# Globin (Terrabacteria group): antibody Fv interface notes

Target, globin from the Terrabacteria group: MEQTLYDQVGGEPFFEKLVAAFYVAIEQDELLRPMYPEDLEDSKRTMVLFLSQYWGGPTTYMQERGHPRLRMRHAPFRITKMARDHWMIAMSSALESVRSELTVDQFEEMTAYFEMAAHQMRNV

Starting antibody, heavy-chain and light-chain variable domains: VH: EVQLVQSGAEVKKPGESLNISCKASGYSFANHYIAWVRQLPGKGLEWMGIIYPGDSDIRYSPSFQGQVTISADKSISTAYLQWRSLKASDSAVYYCARQAWIVRLMGLWGRGTLVTVSS VL: QSVLTQPPSVSGAPGQRVTISCAGSSSNLGERNVVYWYQQLPGTAPKLLIYGNDERASGVPDRFSGSKSGTSASLAITGLQAEDEADYYCQSSDSKNPSDAVFGTGTKVTVL

A model of the two together, with the target as the first chain:
Amino acid sequence: MEQTLYDQVGGEPFFEKLVAAFYVAIEQDELLRPMYPEDLEDSKRTMVLFLSQYWGGPTTYMQERGHPRLRMRHAPFRITKMARDHWMIAMSSALESVRSELTVDQFEEMTAYFEMAAHQMRNV
Amino acid sequence: EVQLVQSGAEVKKPGESLNISCKASGYSFANHYIAWVRQLPGKGLEWMGIIYPGDSDIRYSPSFQGQVTISADKSISTAYLQWRSLKASDSAVYYCARQAWIVRLMGLWGRGTLVTVSS
Amino acid sequence: QSVLTQPPSVSGAPGQRVTISCAGSSSNLGERNVVYWYQQLPGTAPKLLIYGNDERASGVPDRFSGSKSGTSASLAITGLQAEDEADYYCQSSDSKNPSDAVFGTGTKVTVL
Repeated sequence: MEQTLYDQVGGEPFFEKLVAAFYVAIEQDELLRPMYPEDLEDSKRTMVLFLSQYWGGPTTYMQERGHPRLRMRHAPFRITKMARDHWMIAMSSALESVRSELTVDQFEEMTAYFEMAAHQMRNV
Repeated sequence: EVQLVQSGAEVKKPGESLNISCKASGYSFANHYIAWVRQLPGKGLEWMGIIYPGDSDIRYSPSFQGQVTISADKSISTAYLQWRSLKASDSAVYYCARQAWIVRLMGLWGRGTLVTVSS
Repeated sequence: QSVLTQPPSVSGAPGQRVTISCAGSSSNLGERNVVYWYQQLPGTAPKLLIYGNDERASGVPDRFSGSKSGTSASLAITGLQAEDEADYYCQSSDSKNPSDAVFGTGTKVTVL
């Protein structure tokens, strides 16, 4: 039976920890913070659900929020190169906070995903 | 299986151009950064710059800006390092490495390309 | 040009412990910077040894350990063996240029 990355890293609690650390960094970044809603709790939950599903966990994100490609307002997320770099630094901080829970291969896989996601968000 | 295969050693004269290559296999080339690292004879490692092949986003170390050109061809999974006019001081081993930009980790390295520039 | 300072060489007899320091500044080896270590055996490419300040890469013996404190990092090799004779590099980042990797000056380990 093949184990998903979600299961390998400890399931939803791992992603809750990762996302919490990410949003701590977001809250302290003067460039990024205005790009997010005043109340971050829905953003945090959305990210936990999305990442959980992306790496093979429950399909709760799709059931509550619709298929990512089929959402009515699903447009390419667009940010400047400077904001992307800030976003990647915030994510780097979050990933380092959980690195002891990851093998080097898992760590590299997750960093590659977030790098790809950041490049897809860039528009300038 | 996952590897970076670099082009062979080069012996050149000052003023000549050069293009060395780094061919990736076993992974998605477009979605991973390639960095170039110089090692002068008997010296340490120097980071030269990085490219994201998917959109050709390139960053050079200030020490190498204008000295070399980094590029990539996604269709053949190959990154390049180019000189327009070589100097004797360019004699070195040049490595390509897959770099995780977000955390600066270099987990996969090519074997290096020896470049000798002498009159 | 940003660089991390390492001793040019360290030596030890088989079975002994050696340490390699890596000194930086708050901008390239501060609280937000993460340190990696690479081993370069004679005539070969560098190979990842330590990532995330203190985590061993796959296949790296537990006699290798990393640590970081303040603006300094350290690699320790216990139970020194002849095969450990190599060059060792620390690597971090540059806060002014976040995408830039910054290498240490390198340390040759000699086994006596």

All structures and outcomes here are computed, not measured, so read every statement about binding as a prediction; residues are numbered sequentially along each chain.

## CDR-L1 and the CDR-H3 loop

Trial 1. Entry for the light-chain Y36N variant of this binder. Verdict: predicted to be an impaired binder against the parent sequence, meaning the best design so far. Light-chain Y36 sits in CDR-L1, where it made only slight contact with target E96. With N36 the model gave no reliable placement at the interface, so no new contacts can be described. So slight a contact does not explain the loss. The change was dropped.

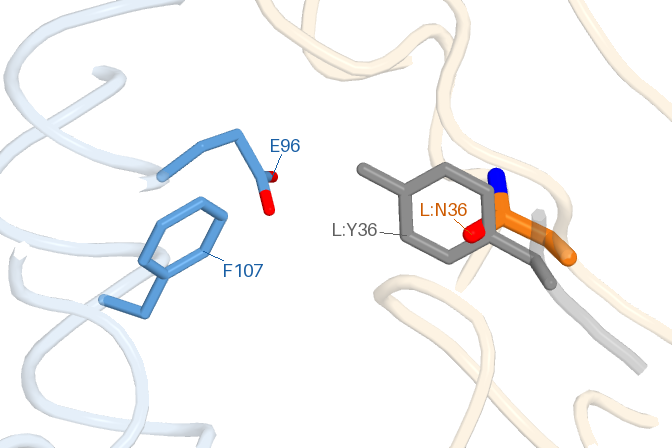
Close-up of light-chain Y36N near target E96 and F107, with the old side chain in gray, the new one in orange and the target's residues in blue. In every panel, a dashed line is a polar contact in that particular model; the text follows the consensus of the predictions, so the two can differ.

Trial 2. Flagging heavy-chain I102M: probably tighter than the parent sequence, by prediction. I102, in CDR-H3, packed against target M88, S92 and E115, and its backbone hydrogen-bonded to S92 and E115. M102 kept all of that and also reached target M91, T111 and F114. A likely reason is that methionine's longer nonpolar side chain covers more of this largely nonpolar patch. The change was carried forward, so M102 became part of the parent sequence.

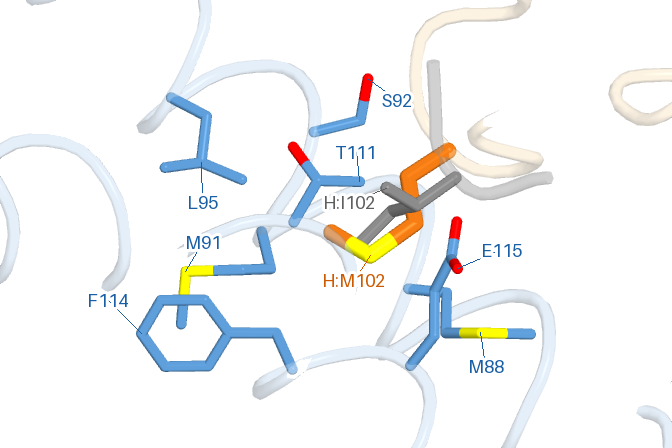
Close-up of heavy-chain I102M with target M88, M91, S92, L95, T111, F114 and E115.

Trial 3. For the heavy-chain R104L variant, the interface with the target was predicted to bind far worse. R104 is also in CDR-H3, two positions after M102, and only grazed target S92. Once it was leucine, the model no longer settled on a trustworthy arrangement. The change removes a positive charge, but the one weak contact seen beforehand cannot account for so large a drop, and the cause stays open. R104 was kept.

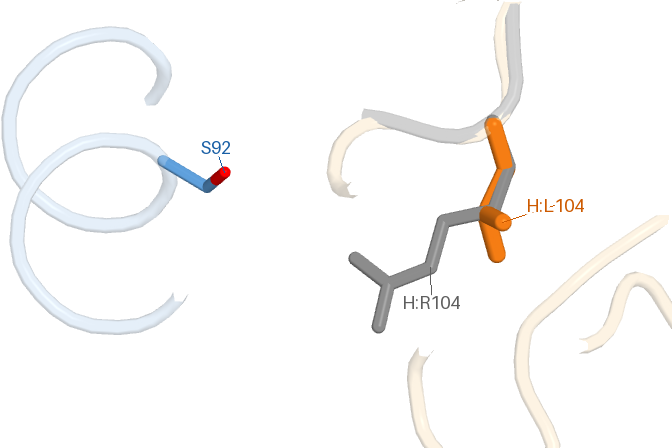
Close-up of heavy-chain R104L beside target S92.

## CDR-H2 and CDR-L3

Trial 4. With heavy-chain Y52E, the binder was predicted to hold the target far less firmly. Y52 lies in CDR-H2, and its aromatic side chain packed against target H119. The E52 model offered no dependable view of the interface, so what replaced that contact is unknown. Losing the aromatic ring that faced the histidine may be the cause. The parent sequence kept Y52.

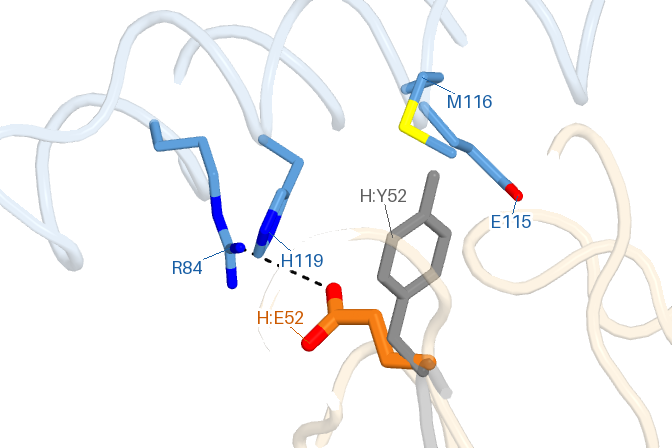
Close-up of heavy-chain Y52E with target R84, E115, M116 and H119.

Trial 5. Entry for the light-chain P98L variant of this binder. Verdict: predicted to be an improved binder. P98, in CDR-L3, packed against target I89. L98 held that contact and added one with target D85. Elsewhere, heavy-chain R59 gained a salt bridge with D85, though it also came close to target R84, which carries the same charge. Leucine's larger nonpolar side chain probably suits I89, but the shift at R59 may have contributed as well. L98 joined M102 in the parent sequence.

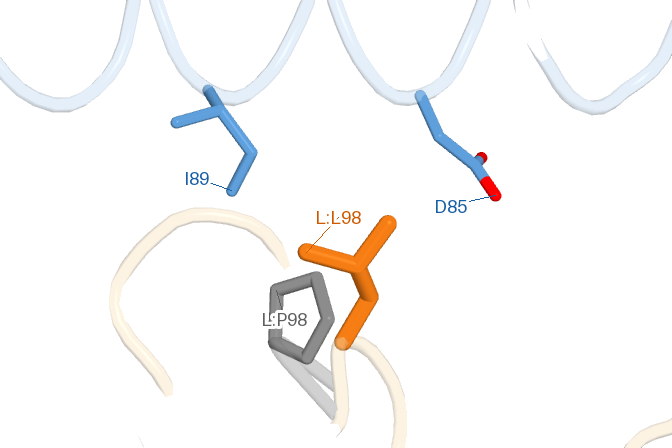
Close-up of light-chain P98L with target D85 and I89.

## Framework position 51, CDR-H2 and CDR-H3

Trial 6. Flagging light-chain Y51M: probably indistinguishable from the parent sequence, by prediction. Y51 is a framework residue that touched the target directly. Its side chain hydrogen-bonded to the backbone of target L102 and V104 and packed against V104. M51 lost both hydrogen bonds, kept the V104 contact and gained one with target F107. The added nonpolar contact may have offset the lost hydrogen bonds. With no predicted gain, the change was not adopted.

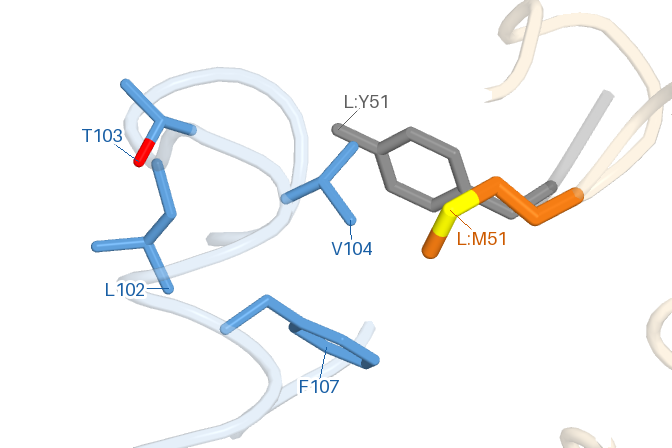
Close-up of light-chain Y51M with target L102, T103, V104 and F107.

Trial 7. For the heavy-chain Y52Q variant, the interface with the target was predicted to bind far worse. This is the CDR-H2 position from trial 4, where Y52 packed against target H119. As with E52, no credible interface emerged from the model. Glutamine is uncharged, so a negative charge is not needed to explain the failures here. What both variants lack is the aromatic ring, which is the simpler inference. Y52 stayed.

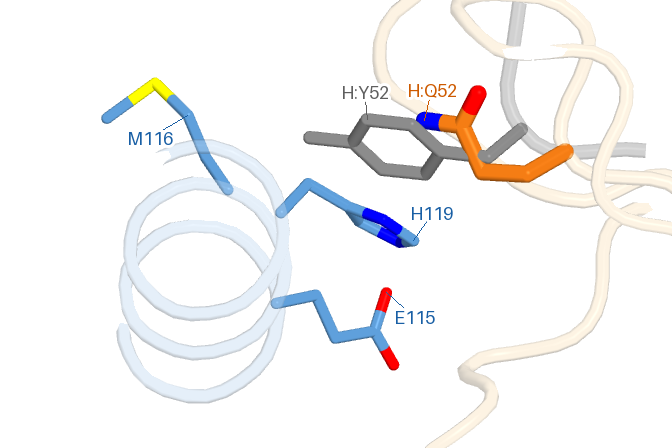
Close-up of heavy-chain Y52Q with target E115, M116 and H119.

Trial 8. With heavy-chain L105Y, the binder was predicted to hold the target much less firmly. L105, in CDR-H3, packed against target F107 and E108. Y105 kept both contacts and even added a hydrogen bond to E108. Other contacts disappeared, however: heavy-chain R59 lost its salt bridge with target D85, and heavy-chain A100 no longer packed against target T111. The bulkier tyrosine may have disturbed the fit around it. L105 was retained.

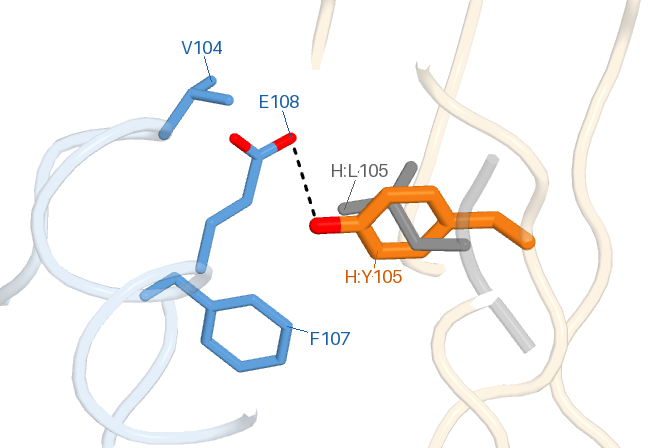
Close-up of heavy-chain L105Y with target V104, F107 and E108.

Trial 9. Entry for the light-chain Y51D variant of this binder. Verdict: predicted to be a severely impaired binder. In place of Y51's packing on target V104 and its hydrogen bonds to the backbone of L102 and V104, D51 formed a salt bridge with target R99. The backbone hydrogen bond from light-chain G52 to R99 was lost, as was the heavy-chain R59 salt bridge with target D85. One new charge pair apparently did not make up for the missing nonpolar contact, which M51 had preserved in trial 6. Y51 remained.

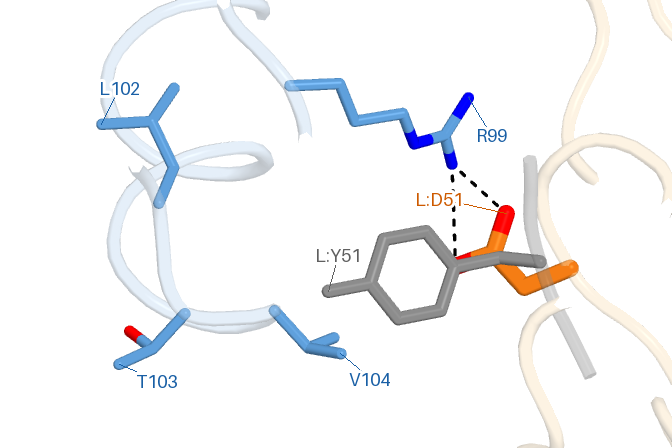
Close-up of light-chain Y51D with target R99, L102, T103 and V104.

Trial 10. Flagging heavy-chain R59N: probably looser than the parent sequence, by prediction. R59, in CDR-H2, formed a salt bridge with target D85 while sitting uncomfortably close to the like-charged R84. N59 had neither interaction and made only a faint contact with target K81. Relief from the repulsion seems to have been worth less than the salt bridge. The parent sequence held on to R59.

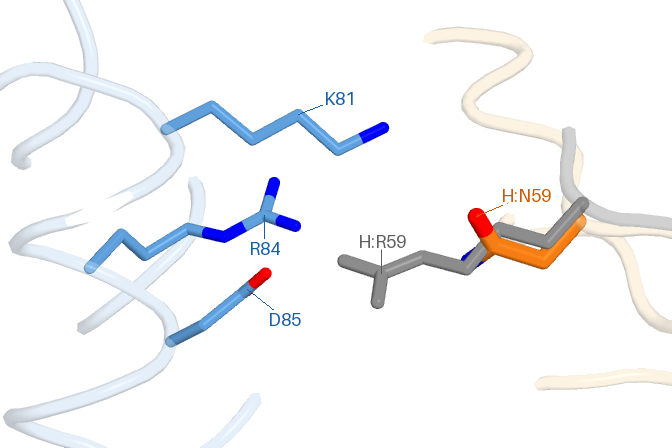
Close-up of heavy-chain R59N with target K81, R84 and D85.

## CDR-L2 and CDR-H2

Trial 11. For the light-chain G52A variant, the interface with the target was predicted to bind no differently. G52, in CDR-L2, had a backbone hydrogen bond to target R99. A52 packed against R99 instead. Nearby, light-chain D54 lost its salt bridge with the same arginine, while heavy-chain Y33 gained a contact with target M88. These gains and losses may roughly cancel. The change was left out.

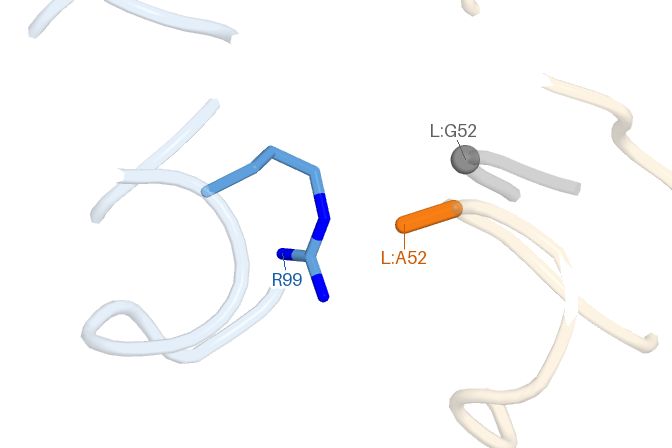
Close-up of light-chain G52A beside target R99.

Trial 12. With heavy-chain D55L, the binder was predicted to hold the target far less firmly. D55, in CDR-H2, both hydrogen-bonded to target H119 and packed against it. L55 kept only the packing. Heavy-chain Y33 also lost its packing on H119, and heavy-chain R59 lost its salt bridge with target D85. Leucine cannot replace the polar, negatively charged group of aspartate, which probably matters beside the histidine. D55 was kept.

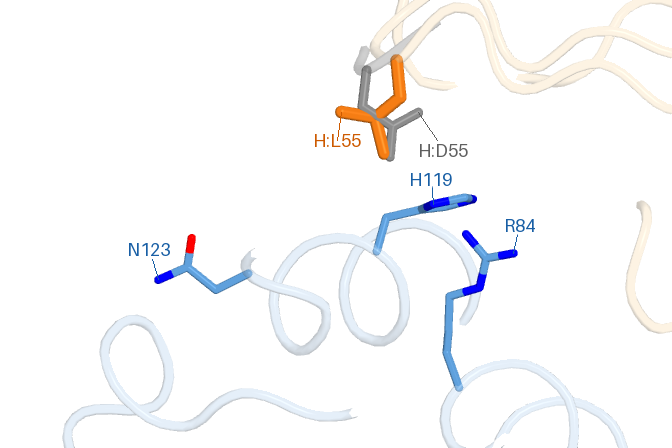
Close-up of heavy-chain D55L with target R84, H119 and N123.

Trial 13. Entry for the light-chain N53D variant of this binder. Verdict: predicted to be an equivalent binder. N53, in CDR-L2, lay near target R99 with little real contact. D53 formed a salt bridge with R99, but neighboring light-chain D54 lost its own. Heavy-chain Y33 also picked up a contact with target M88. The swap of one acidic partner for another probably explains why so little changed. The parent sequence stayed as it was.

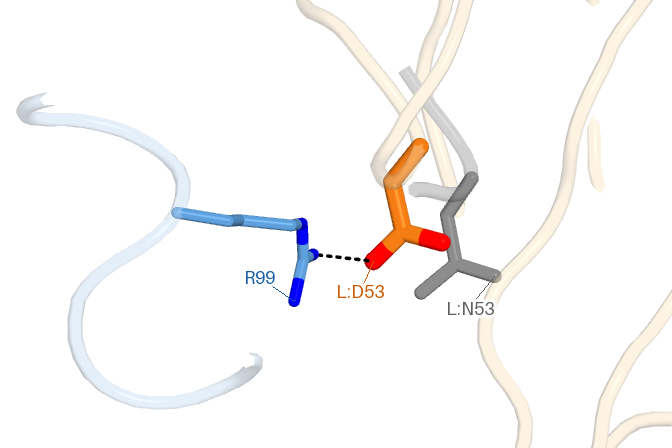
Close-up of light-chain N53D beside target R99.

## The far end of CDR-H3

Trial 14. Flagging heavy-chain L105V: probably looser than the parent sequence, by prediction. L105 packed against target F107 and E108, whereas V105 had only a marginal contact with E108. Light-chain Y51 gained packing on F107 but lost its hydrogen bonds to the backbone of target L102 and V104, and heavy-chain A100 lost its contact with T111. Valine's shorter side chain probably reaches too little of the surface. L105 was kept again.

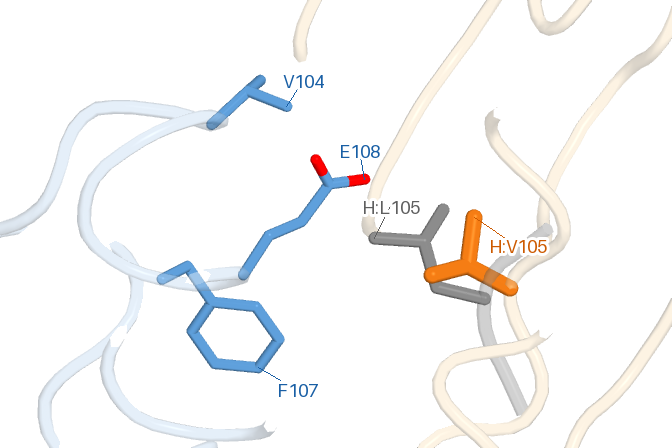
Close-up of heavy-chain L105V with target V104, F107 and E108.

Trial 15. For the heavy-chain G107R variant, the interface with the target was predicted to bind better. G107, near the end of CDR-H3, has no side chain to offer and made only slight contact with target E108. R107 formed salt bridges with target D105 and E108, packed against V104 and E108, and hydrogen-bonded through its side chain to the backbone of V104. A positive charge beside two acidic residues is the likely reason. The change was carried forward.

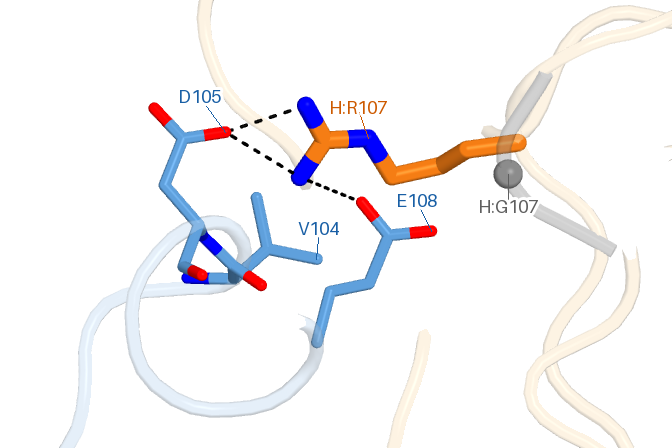
Close-up of heavy-chain G107R with target V104, D105 and E108.

## The best design

The overall best design combines heavy-chain I102M, light-chain P98L and heavy-chain G107R, and is predicted to bind far better than the starting antibody.

Best design, heavy-chain and light-chain variable domains: VH: EVQLVQSGAEVKKPGESLNISCKASGYSFANHYIAWVRQLPGKGLEWMGIIYPGDSDIRYSPSFQGQVTISADKSISTAYLQWRSLKASDSAVYYCARQAWMVRLMRLWGRGTLVTVSS VL: QSVLTQPPSVSGAPGQRVTISCAGSSSNLGERNVVYWYQQLPGTAPKLLIYGNDERASGVPDRFSGSKSGTSASLAITGLQAEDEADYYCQSSDSKNLSDAVFGTGTKVTVL

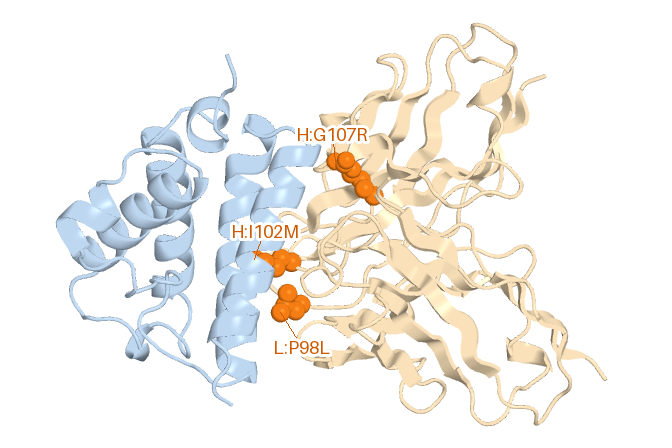
The whole final complex, with the target in pale blue, the binder in pale orange and the side chains that differ from the start shown as orange spheres.

## What this target wants from a binder

The predictions favor a CDR-H3 that brings nonpolar side chains to the target's helices. At heavy-chain 102, a long, flexible one such as methionine suits the patch around M88, M91 and F114. At heavy-chain 105, leucine was favored over both the shorter valine and the bulkier, polar tyrosine. At heavy-chain 107, arginine suits the acidic pair D105 and E108. Heavy-chain R104 is best left alone when the alternative is leucine, although its contacts do not show why.

In CDR-H2, the predictions favor an aromatic residue at 52 and aspartate at 55, both facing target H119, and arginine at 59 to pair with D85. Avoid glutamate or glutamine at 52, leucine at 55 and asparagine at 59.

On the light chain, leucine at 98 is favored over proline beside I89, though part of that gain may come from heavy-chain R59. Position 51 tolerates tyrosine or methionine, which both pack on V104, but not aspartate. Y36 is better kept than changed to asparagine, for reasons the contacts leave unclear. Around target R99, small changes at 52 and 53 made little predicted difference, and a new contact there is of little use if it costs an existing one.